Client: This site on the Cyn operon transcriptional activator mixes arginines and a lysine with acidic residues, small hydroxyls and hydrophobic side chains. How can an antibody Fv satisfy them all?

Target: MERLKRMSVFAKVVELGSFTAAARQLQMSVSSISQTVAKLEDDLQVKLLNRSTRSLGLTEAGKIYYQGCRRMLYEAPGGA

Starting Fv: VH: QVQLVQSGAELKKPGASVKLSCKASGYTFTRYDISWVKQATGQGLEWIGEIDPYNDDTYYNEKFKGRATLTADKSTSTAYMELRSLRSEDSAVYFCARRYGTTPLDIWGTGTTVTVSS VL: DIQMTQSPSSLSASVGDRVTITCKASDHIDDDLAWYQQKPGQAPRLLISGASDLETGVPSRFSGSGTGKDYTLTISSLQPEDFATYYCQQYKELPLTFGGGTKVEIK

A model of the two together, with the target as the first chain:
């Protein structure tokens, strides 16, 4: 249950390419978004996002995880 | 509670080095970058650099490259900044602060005053 | 590097006044702008991120606005505890850069 909420926050950041944009759409602070993603990384024991300040970037693990998030959140089992 | 606790004040002579510490608690140390920021007396804020404690990647403001060295010790959840060849203009308060990638500095340390005098 | 130009450098105001501080970036920063409050002898405190998103625990009298290169911090009704120096800061790219600060003095 908490994992699914963290997955959807992470997916939104990736979809919008911006922590600022995700914060607005989800009505969360930027700090709350970053804490959620950091906790997800803790649970997975992997880094999902690059620390670049020019653009949001996915790590190799982040790309794989994001595709999994899309399947679970947007493509319902047995129907999509 | 999330906090960054910094080492105590330092008095140094010109030409010496100083190594400042920043101990993190209340969160997983390797999930956030640690930035270092200088504030000379009565002056604004100047970013020195940052370290990613996960893999020890460092990024420096060009003004400090070659004199500042950032390190982290995962086992103690402590970040360090060493500043070499101190000059009087290095007299300042030095803060550590954390951020997550392209986000602002959400938690700041208590600051360490460095005084460089002959 | 992206320079941040902040104005005014200082101002005096009375309790209850509306205070406005401006910050201009030398390049577009896509609203990756933060505002910090710093009281004498203390570390800066994050007030606003994303140009307009209020951090948890920050009073609602603080607000941020702007886009592109031009950003504003507003205090709608100044309180005695708002005596401080305020900094804007871009986090679009490294090096992180701050405005020169605005010292708010209460008359």
């Amino acid at each position: 249950m908490e994992r699914l909420k963290r997955m959807s926050v992470f997916a939104k950041v990736v979809e919008l390419g911006s922590f600022t944009a995700a914060a607005r759409q989800l009505q969360m602070s930027v700090s709350s978004i970053s804490q959620t993603v950091a906790k997800l990384e803790d649970d997975l024991q992997v880094k999902l996002l690059n620390r670049s300040t020019r653009s949001l970037g996915l790590t190799e693990a982040g790309k794989i995880y994001y595709q999994g998030c899309r399947r679970m959140l947007y493509e319902a089992p047995g129907g999509a | 509670q999330v906090q960054l606790v910094q080492s105590g004040a330092e008095l140094k002579k010109p030409g010496a080095s100083v190594k400042l510490s920043c101990k993190a608690s209340g969160y997983t140390f390797t999930r956030y970058d640690i930035s270092w920021v200088k504030q000379a007396t009565g002056q604004g804020l100047e970013w020195i650099g940052e370290i990613d404690p996960y893999n020890d990647d460092t990024y420096y403001n060009e003004k400090f490259k070659g004199r500042a060295t950032l390190t982290a010790d995962k086992s103690t959840s402590t970040a360090y900044m060493e500043l070499r060849s101190l000059r009087s203009e290095d007299s300042a308060v030095y803060f550590c602060a954390r951020r997550y990638g392209t986000t602002p500095l959400d938690i700041w340390g208590t600051g360490t005053t460095v005084t460089v005098s002959s | 590097d992206i320079q941040m130009t902040q104005s005014p450098s200082s101002l005096s105001a009375s309790v209850g006044d509306r205070v406005t501080i401006t910050c201009k970036a030398s390049d577009h920063i896509d609203d990756d702008l933060a505002w910090y409050q710093q009281k004498p002898g203390q570390a800066p405190r994050l007030l606003i991120s994303g140009a307009s998103d209020l951090e948890t625990g920050v009073p609602s009298r603080f607000s941020g606005s702007g886009t592109g290169k031009d950003y504003t911090l507003t205090i709608s009704s100044l309180q005695p505890e708002d005596f401080a120096t305020y900094y804007c800061q871009q986090y679009k790219e490294l090096p992180l850069t701050f405005g020169g600060g605005t010292k708010v003095e209460i008359k």

Consultant: It must balance charge, hydrogen bonding and fit. All structures and binding changes here are computed, not measured. Numbering is sequential along each chain. Binder residues carry HC or LC, for heavy or light chain; unmarked residues are the target's. Each round is compared with the baseline, the best design so far.

Client: What does LC S49Y/E93D do?

Consultant: Predicted affinity falls sharply, and the complex cannot be modelled reliably. Originally, framework residue LC S49 rests against V30, and LC E93 forms a salt bridge with R54. Tyrosine may crowd the first site, or the shorter aspartate may underreach at the second.

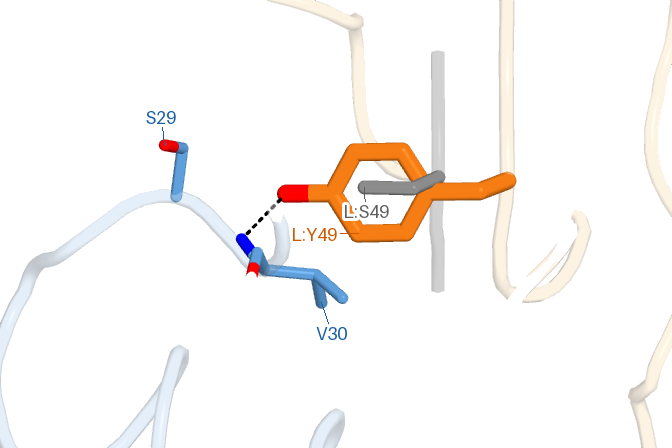
LC S49Y near target S29 and V30, with the old side chain gray, the new one orange and target residues blue. Each close-up shows one of several predicted models, with close polar atoms joined by dashes; only those that persist from model to model count as bonds in the text.

Client: And HC T28R/Y100R/T102D?

Consultant: A large predicted loss, with no dependable structure. HC T28 originally hydrogen-bonds to D42, and HC T102 touches T53. In CDR-H3, HC Y100 lies against F19, V37 and A38 while hydrogen-bonding to E41. That partly hydrophobic surface may resent arginine's charge.

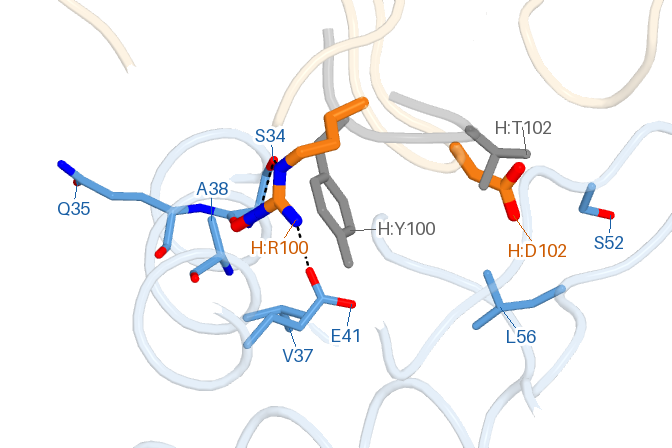
HC Y100R/T102D with target S34, V37, A38, E41 and L56.

Client: How about HC Y100W with LC S49N?

Consultant: It ranks far worse, and its placement is uncertain. Tryptophan lacks the hydroxyl for E41 and may be too bulky between F19 and A38, though the asparagine replacing serine beside V30 could contribute.

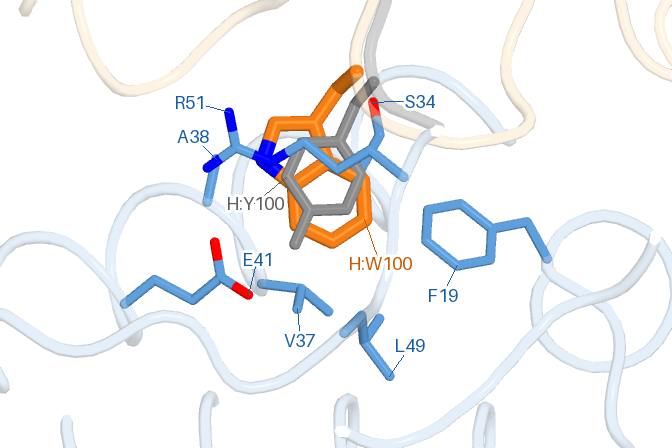
HC Y100W with target F19, S34, V37, A38 and E41.

Client: What about HC R31L/Y100H?

Consultant: Predicted affinity rises, making this the baseline. HC H100 keeps the hydrophobic contacts and the E41 hydrogen bond, and adds hydrogen bonds to S34, suggesting that a compact polar ring fits. In CDR-H1, HC L31 gives up arginine's D42 salt bridge and leans on E41, D42 and K47. New salt bridges join HC D33 to K47 and HC E50 to R51. Either substitution could be responsible.

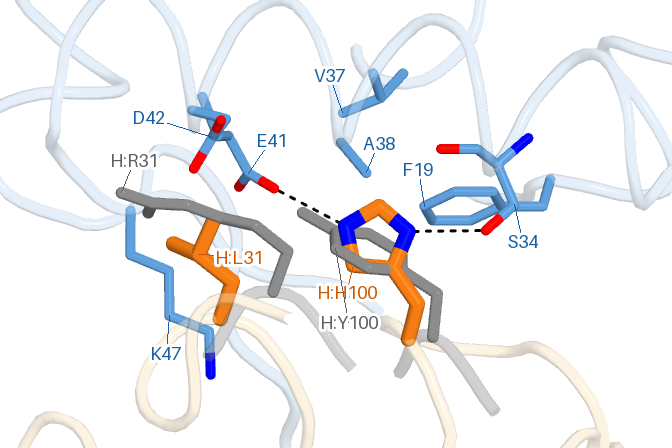
HC R31L/Y100H with target F19, S34, E41, D42 and K47.

Client: What happens with HC H100F/T102N?

Consultant: Predicted affinity decreases. Phenylalanine covers the same surface but cannot hydrogen-bond to S34 or E41, which plausibly matters. Asparagine also abandons the contact HC T102 now makes with L56, and the HC E50 bridge to R51 disappears.

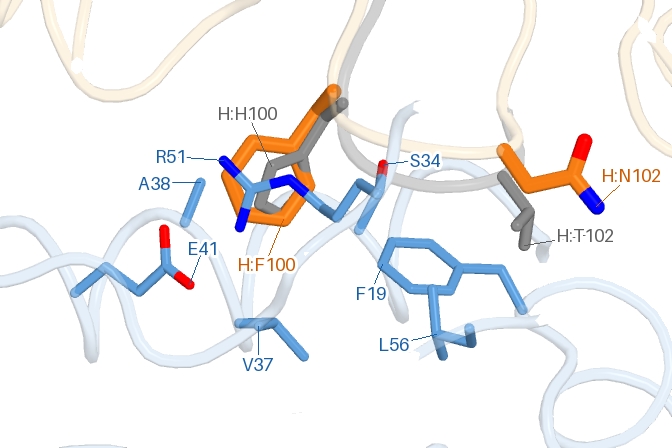
HC H100F/T102N with target F19, S34, E41, R51 and L56.

Client: And HC T28N with LC S49N/A51S?

Consultant: This ranks worse, for reasons the contacts do not reveal. HC N28 preserves the D42 hydrogen bond, LC N49 keeps V30 and adds a hydrogen bond to S31, and LC S51 only grazes R24, as alanine does.

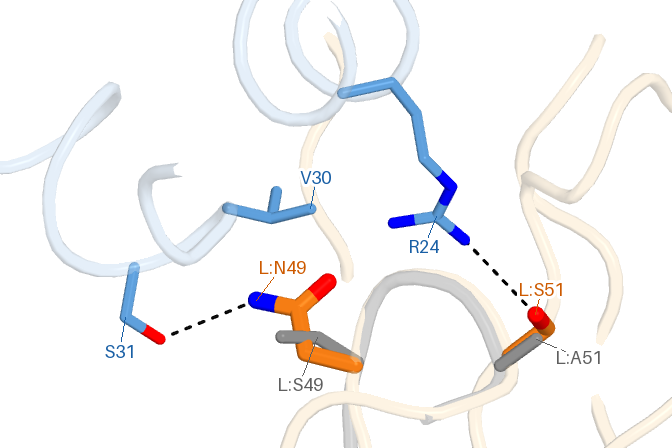
LC S49N/A51S with target R24, V30 and S31.

Client: How does HC D52R/R99D/T103M with LC D32E fare?

Consultant: Predicted affinity drops steeply. HC D99 turns a like-charge encounter with R51 into a salt bridge, but HC R52 forfeits the bridge to K47, and HC D33 loses R51. Methionine shifts from threonine's F19 contact to S34, and LC E32 loses the T20 hydrogen bond. Together these losses probably outweigh the new pairing.

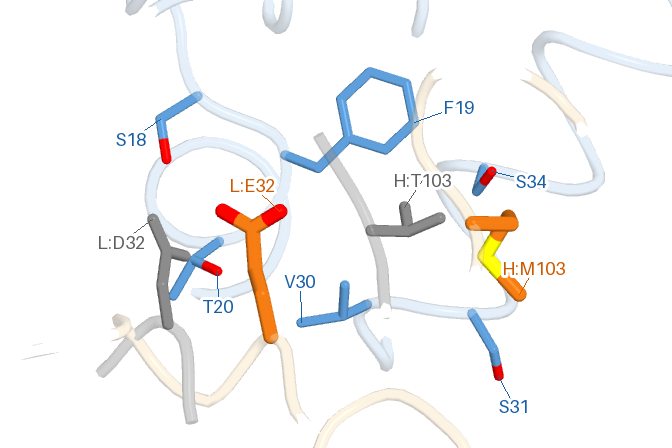
HC T103M and LC D32E with target F19, T20 and S34.

Client: What of HC T28Y with LC S49W?

Consultant: A large predicted loss, without a trustworthy pose. Big aromatics replace the small residues that meet D42 and V30, so crowding at either site is plausible.

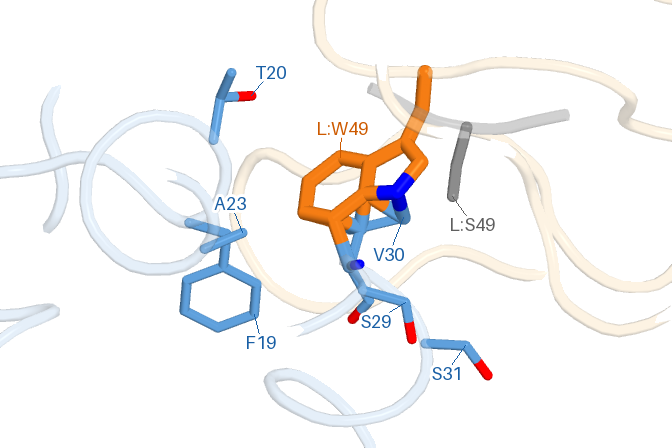
LC S49W with target F19, A23, V30 and S31.

Client: And HC D33W/Y54S/D57F with LC S49R?

Consultant: It ranks far worse and yields no reliable complex. Tryptophan removes the carboxylate bridging K47 and R51, serine removes the ring against K47, and arginine brings bulk and charge beside V30. HC D57 has no stable contact to lose. The blame cannot be divided.

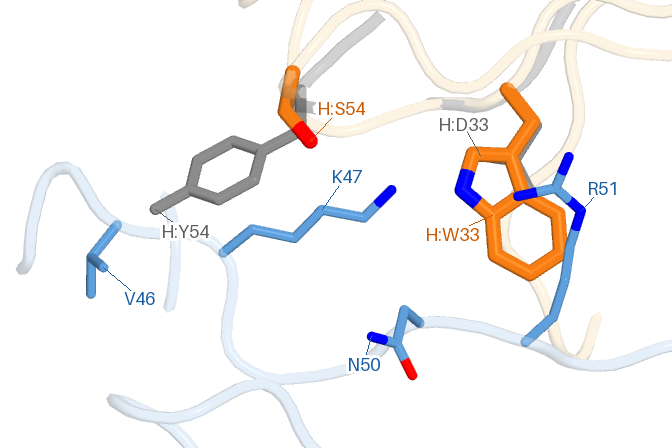
HC D33W/Y54S, laid onto the earlier design's pose, with target V46, K47 and R51.

Client: What about HC L31M with LC D31L/Y91F/L94M?

Consultant: Predicted affinity falls. Both methionines retain most of the leucines' contacts. However, LC L31 touches R24 without aspartate's salt bridge, LC F91 lacks the hydroxyl that bonds to T20, and HC H100 loses its S34 hydrogen bonds. These polar losses are the likeliest cause.

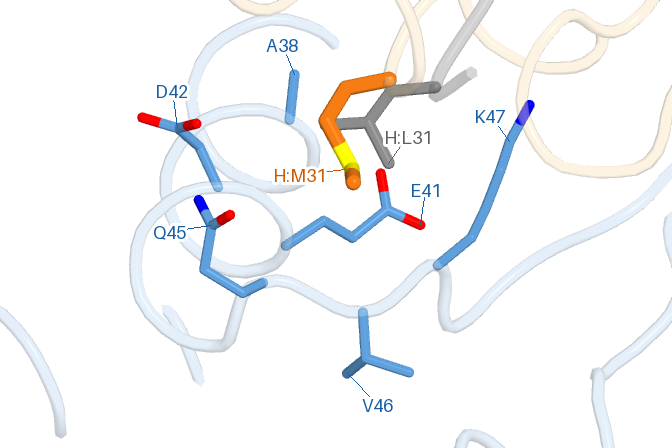
HC L31M with target E41, D42, V46 and K47.

Client: How does HC D33W/G101T do?

Consultant: Predicted affinity decreases greatly, and the binding mode is unresolved. HC G101 only brushes F19 and L56, whereas HC D33 pairs with K47 and R51. Removing that acid again is the stronger suspect, though threonine is not cleared.

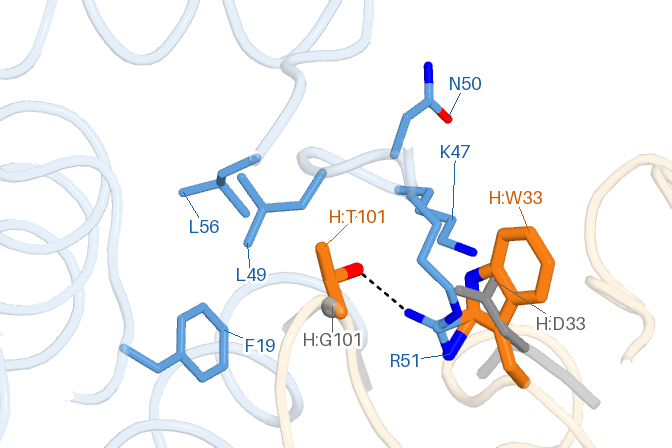
HC D33W/G101T with target F19, K47, R51 and L56.

Client: And HC D52L/R99V/G101F with LC D32S?

Consultant: The predicted loss is large. HC F101 gains contact with F19, L49 and L56, and valine removes a positive charge near R51. But leucine cannot form a salt bridge with K47, LC S32 loses the T20 hydrogen bond, and HC D33 releases R51. The added hydrophobic contact apparently cannot compensate.

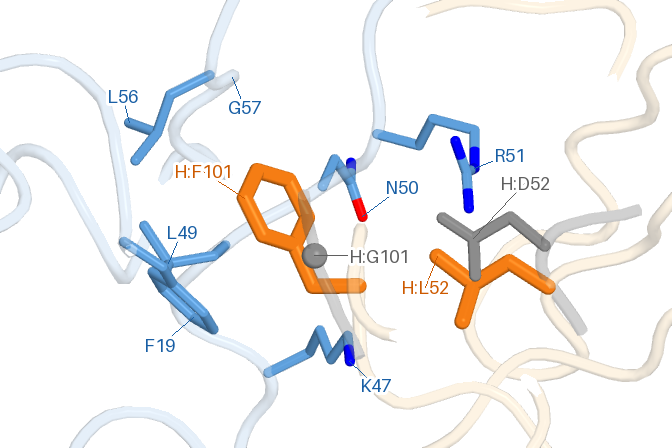
HC D52L/G101F with target F19, K47, L49, R51 and L56.

Client: What comes of HC D33E/T102W/L105F with LC L94D?

Consultant: A predicted gain, and all of it enters the baseline. Where threonine touches L56, HC W102 spreads across R51 and T53 through L56, hydrogen-bonding to the S55 backbone. In CDR-L3, LC D94 keeps its backbone hydrogen bond with T53 and adds a salt bridge to R51. HC E33 bridges only K47, and HC F105, like leucine, makes no lasting contact. The broad ring and added acid look helpful, but neither is isolated.

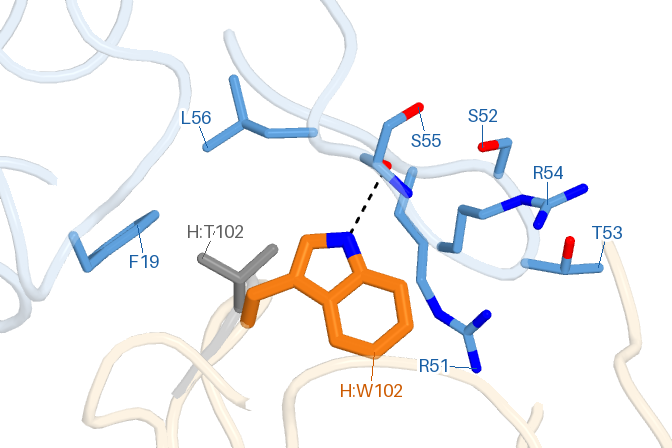
HC T102W with target R51, T53, R54, S55 and L56.

Client: And HC D57N/G101V with LC K92R?

Consultant: Predicted affinity increases, so these are carried forward. Where glycine has no steady contact, HC V101 nestles against F19, L49, N50, R51 and L56, plausibly filling a largely hydrophobic gap. LC R92 hydrogen-bonds to the backbone of R54, which lysine only skims, despite their like charges. HC N57 stays uninvolved, and HC E33 now bridges R51 too. The credit cannot be separated.

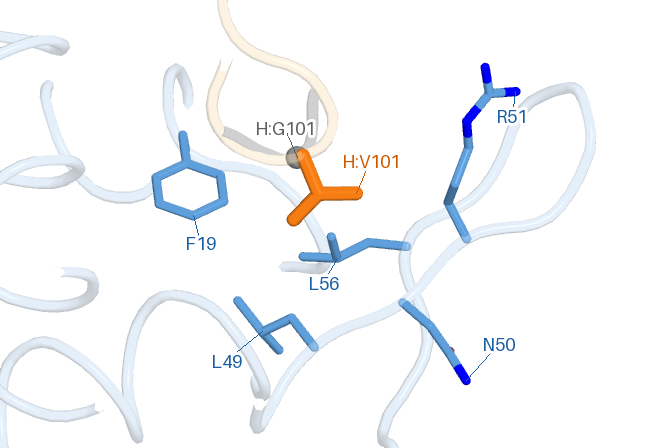
HC G101V with target F19, L49, N50, R51 and L56.

Client: How about HC D52V/Y54E?

Consultant: It ranks far worse. In CDR-H2, valine surrenders the K47 salt bridge. Glutamate bonds to the K47 backbone without replacing that bridge, and loses tyrosine's V46 contact. HC E33 also loses R51, so a weakened charge network is a reasonable explanation.

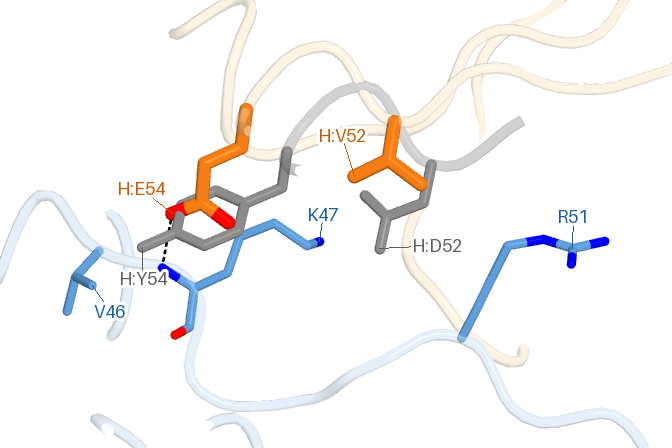
HC D52V/Y54E with target V46, K47 and R51.

Client: What does LC S49K/E55P give?

Consultant: Predicted affinity falls heavily. Lysine leaves V30 for S31 and S34, and proline drops glutamate's faint S31 contact. HC H100 loses F19 and HC E33 loses R51, suggesting a wider shift at the interface.

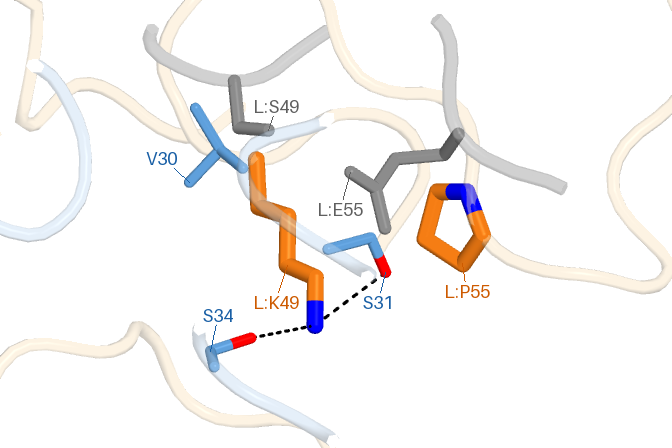
LC S49K/E55P with target V30, S31 and S34.

Client: Which design comes out best overall?

Consultant: The one with HC R31L/D33E/D57N/Y100H/G101V/T102W/L105F and LC K92R/L94D. It ranks far better than the start, with a confidently predicted interface.

Final Fv: VH: QVQLVQSGAELKKPGASVKLSCKASGYTFTLYEISWVKQATGQGLEWIGEIDPYNDNTYYNEKFKGRATLTADKSTSTAYMELRSLRSEDSAVYFCARRHVWTPFDIWGTGTTVTVSS VL: DIQMTQSPSSLSASVGDRVTITCKASDHIDDDLAWYQQKPGQAPRLLISGASDLETGVPSRFSGSGTGKDYTLTISSLQPEDFATYYCQQYREDPLTFGGGTKVEIK

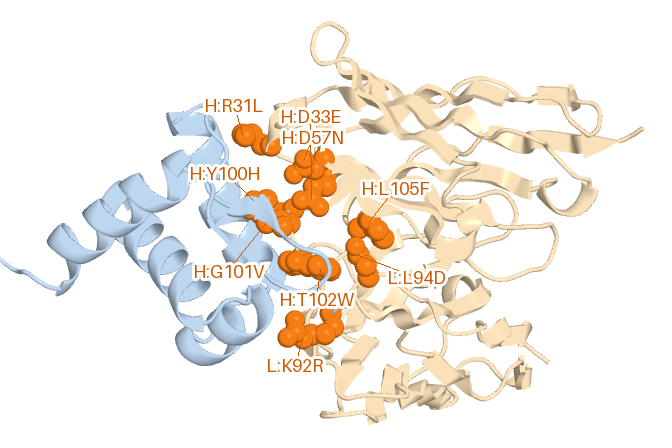
The final complex, with the target pale blue, the binder pale orange and side chains differing from the start as orange spheres.

Client: So what does this target want?

Consultant: The predictions favor acids around its basic residues: HC E33, HC E50, HC D52 and LC D94 at K47 and R51, LC D31 and LC D53 at R24, and LC E93 at R54. In CDR-H3, they favor a compact polar ring at HC 100 for S34 and E41, a modest hydrophobe at HC 101 beside F19 and L49, and a broad aromatic at HC 102 along R51 to L56. They also favor keeping the hydrogen bonds from LC D32 and LC Y91 to T20.

Avoid removing the acids at HC 33 and HC 52, or enlarging LC S49 beside V30, since every such variant ranks worse. Because substitutions always come in groups, each preference remains an inference.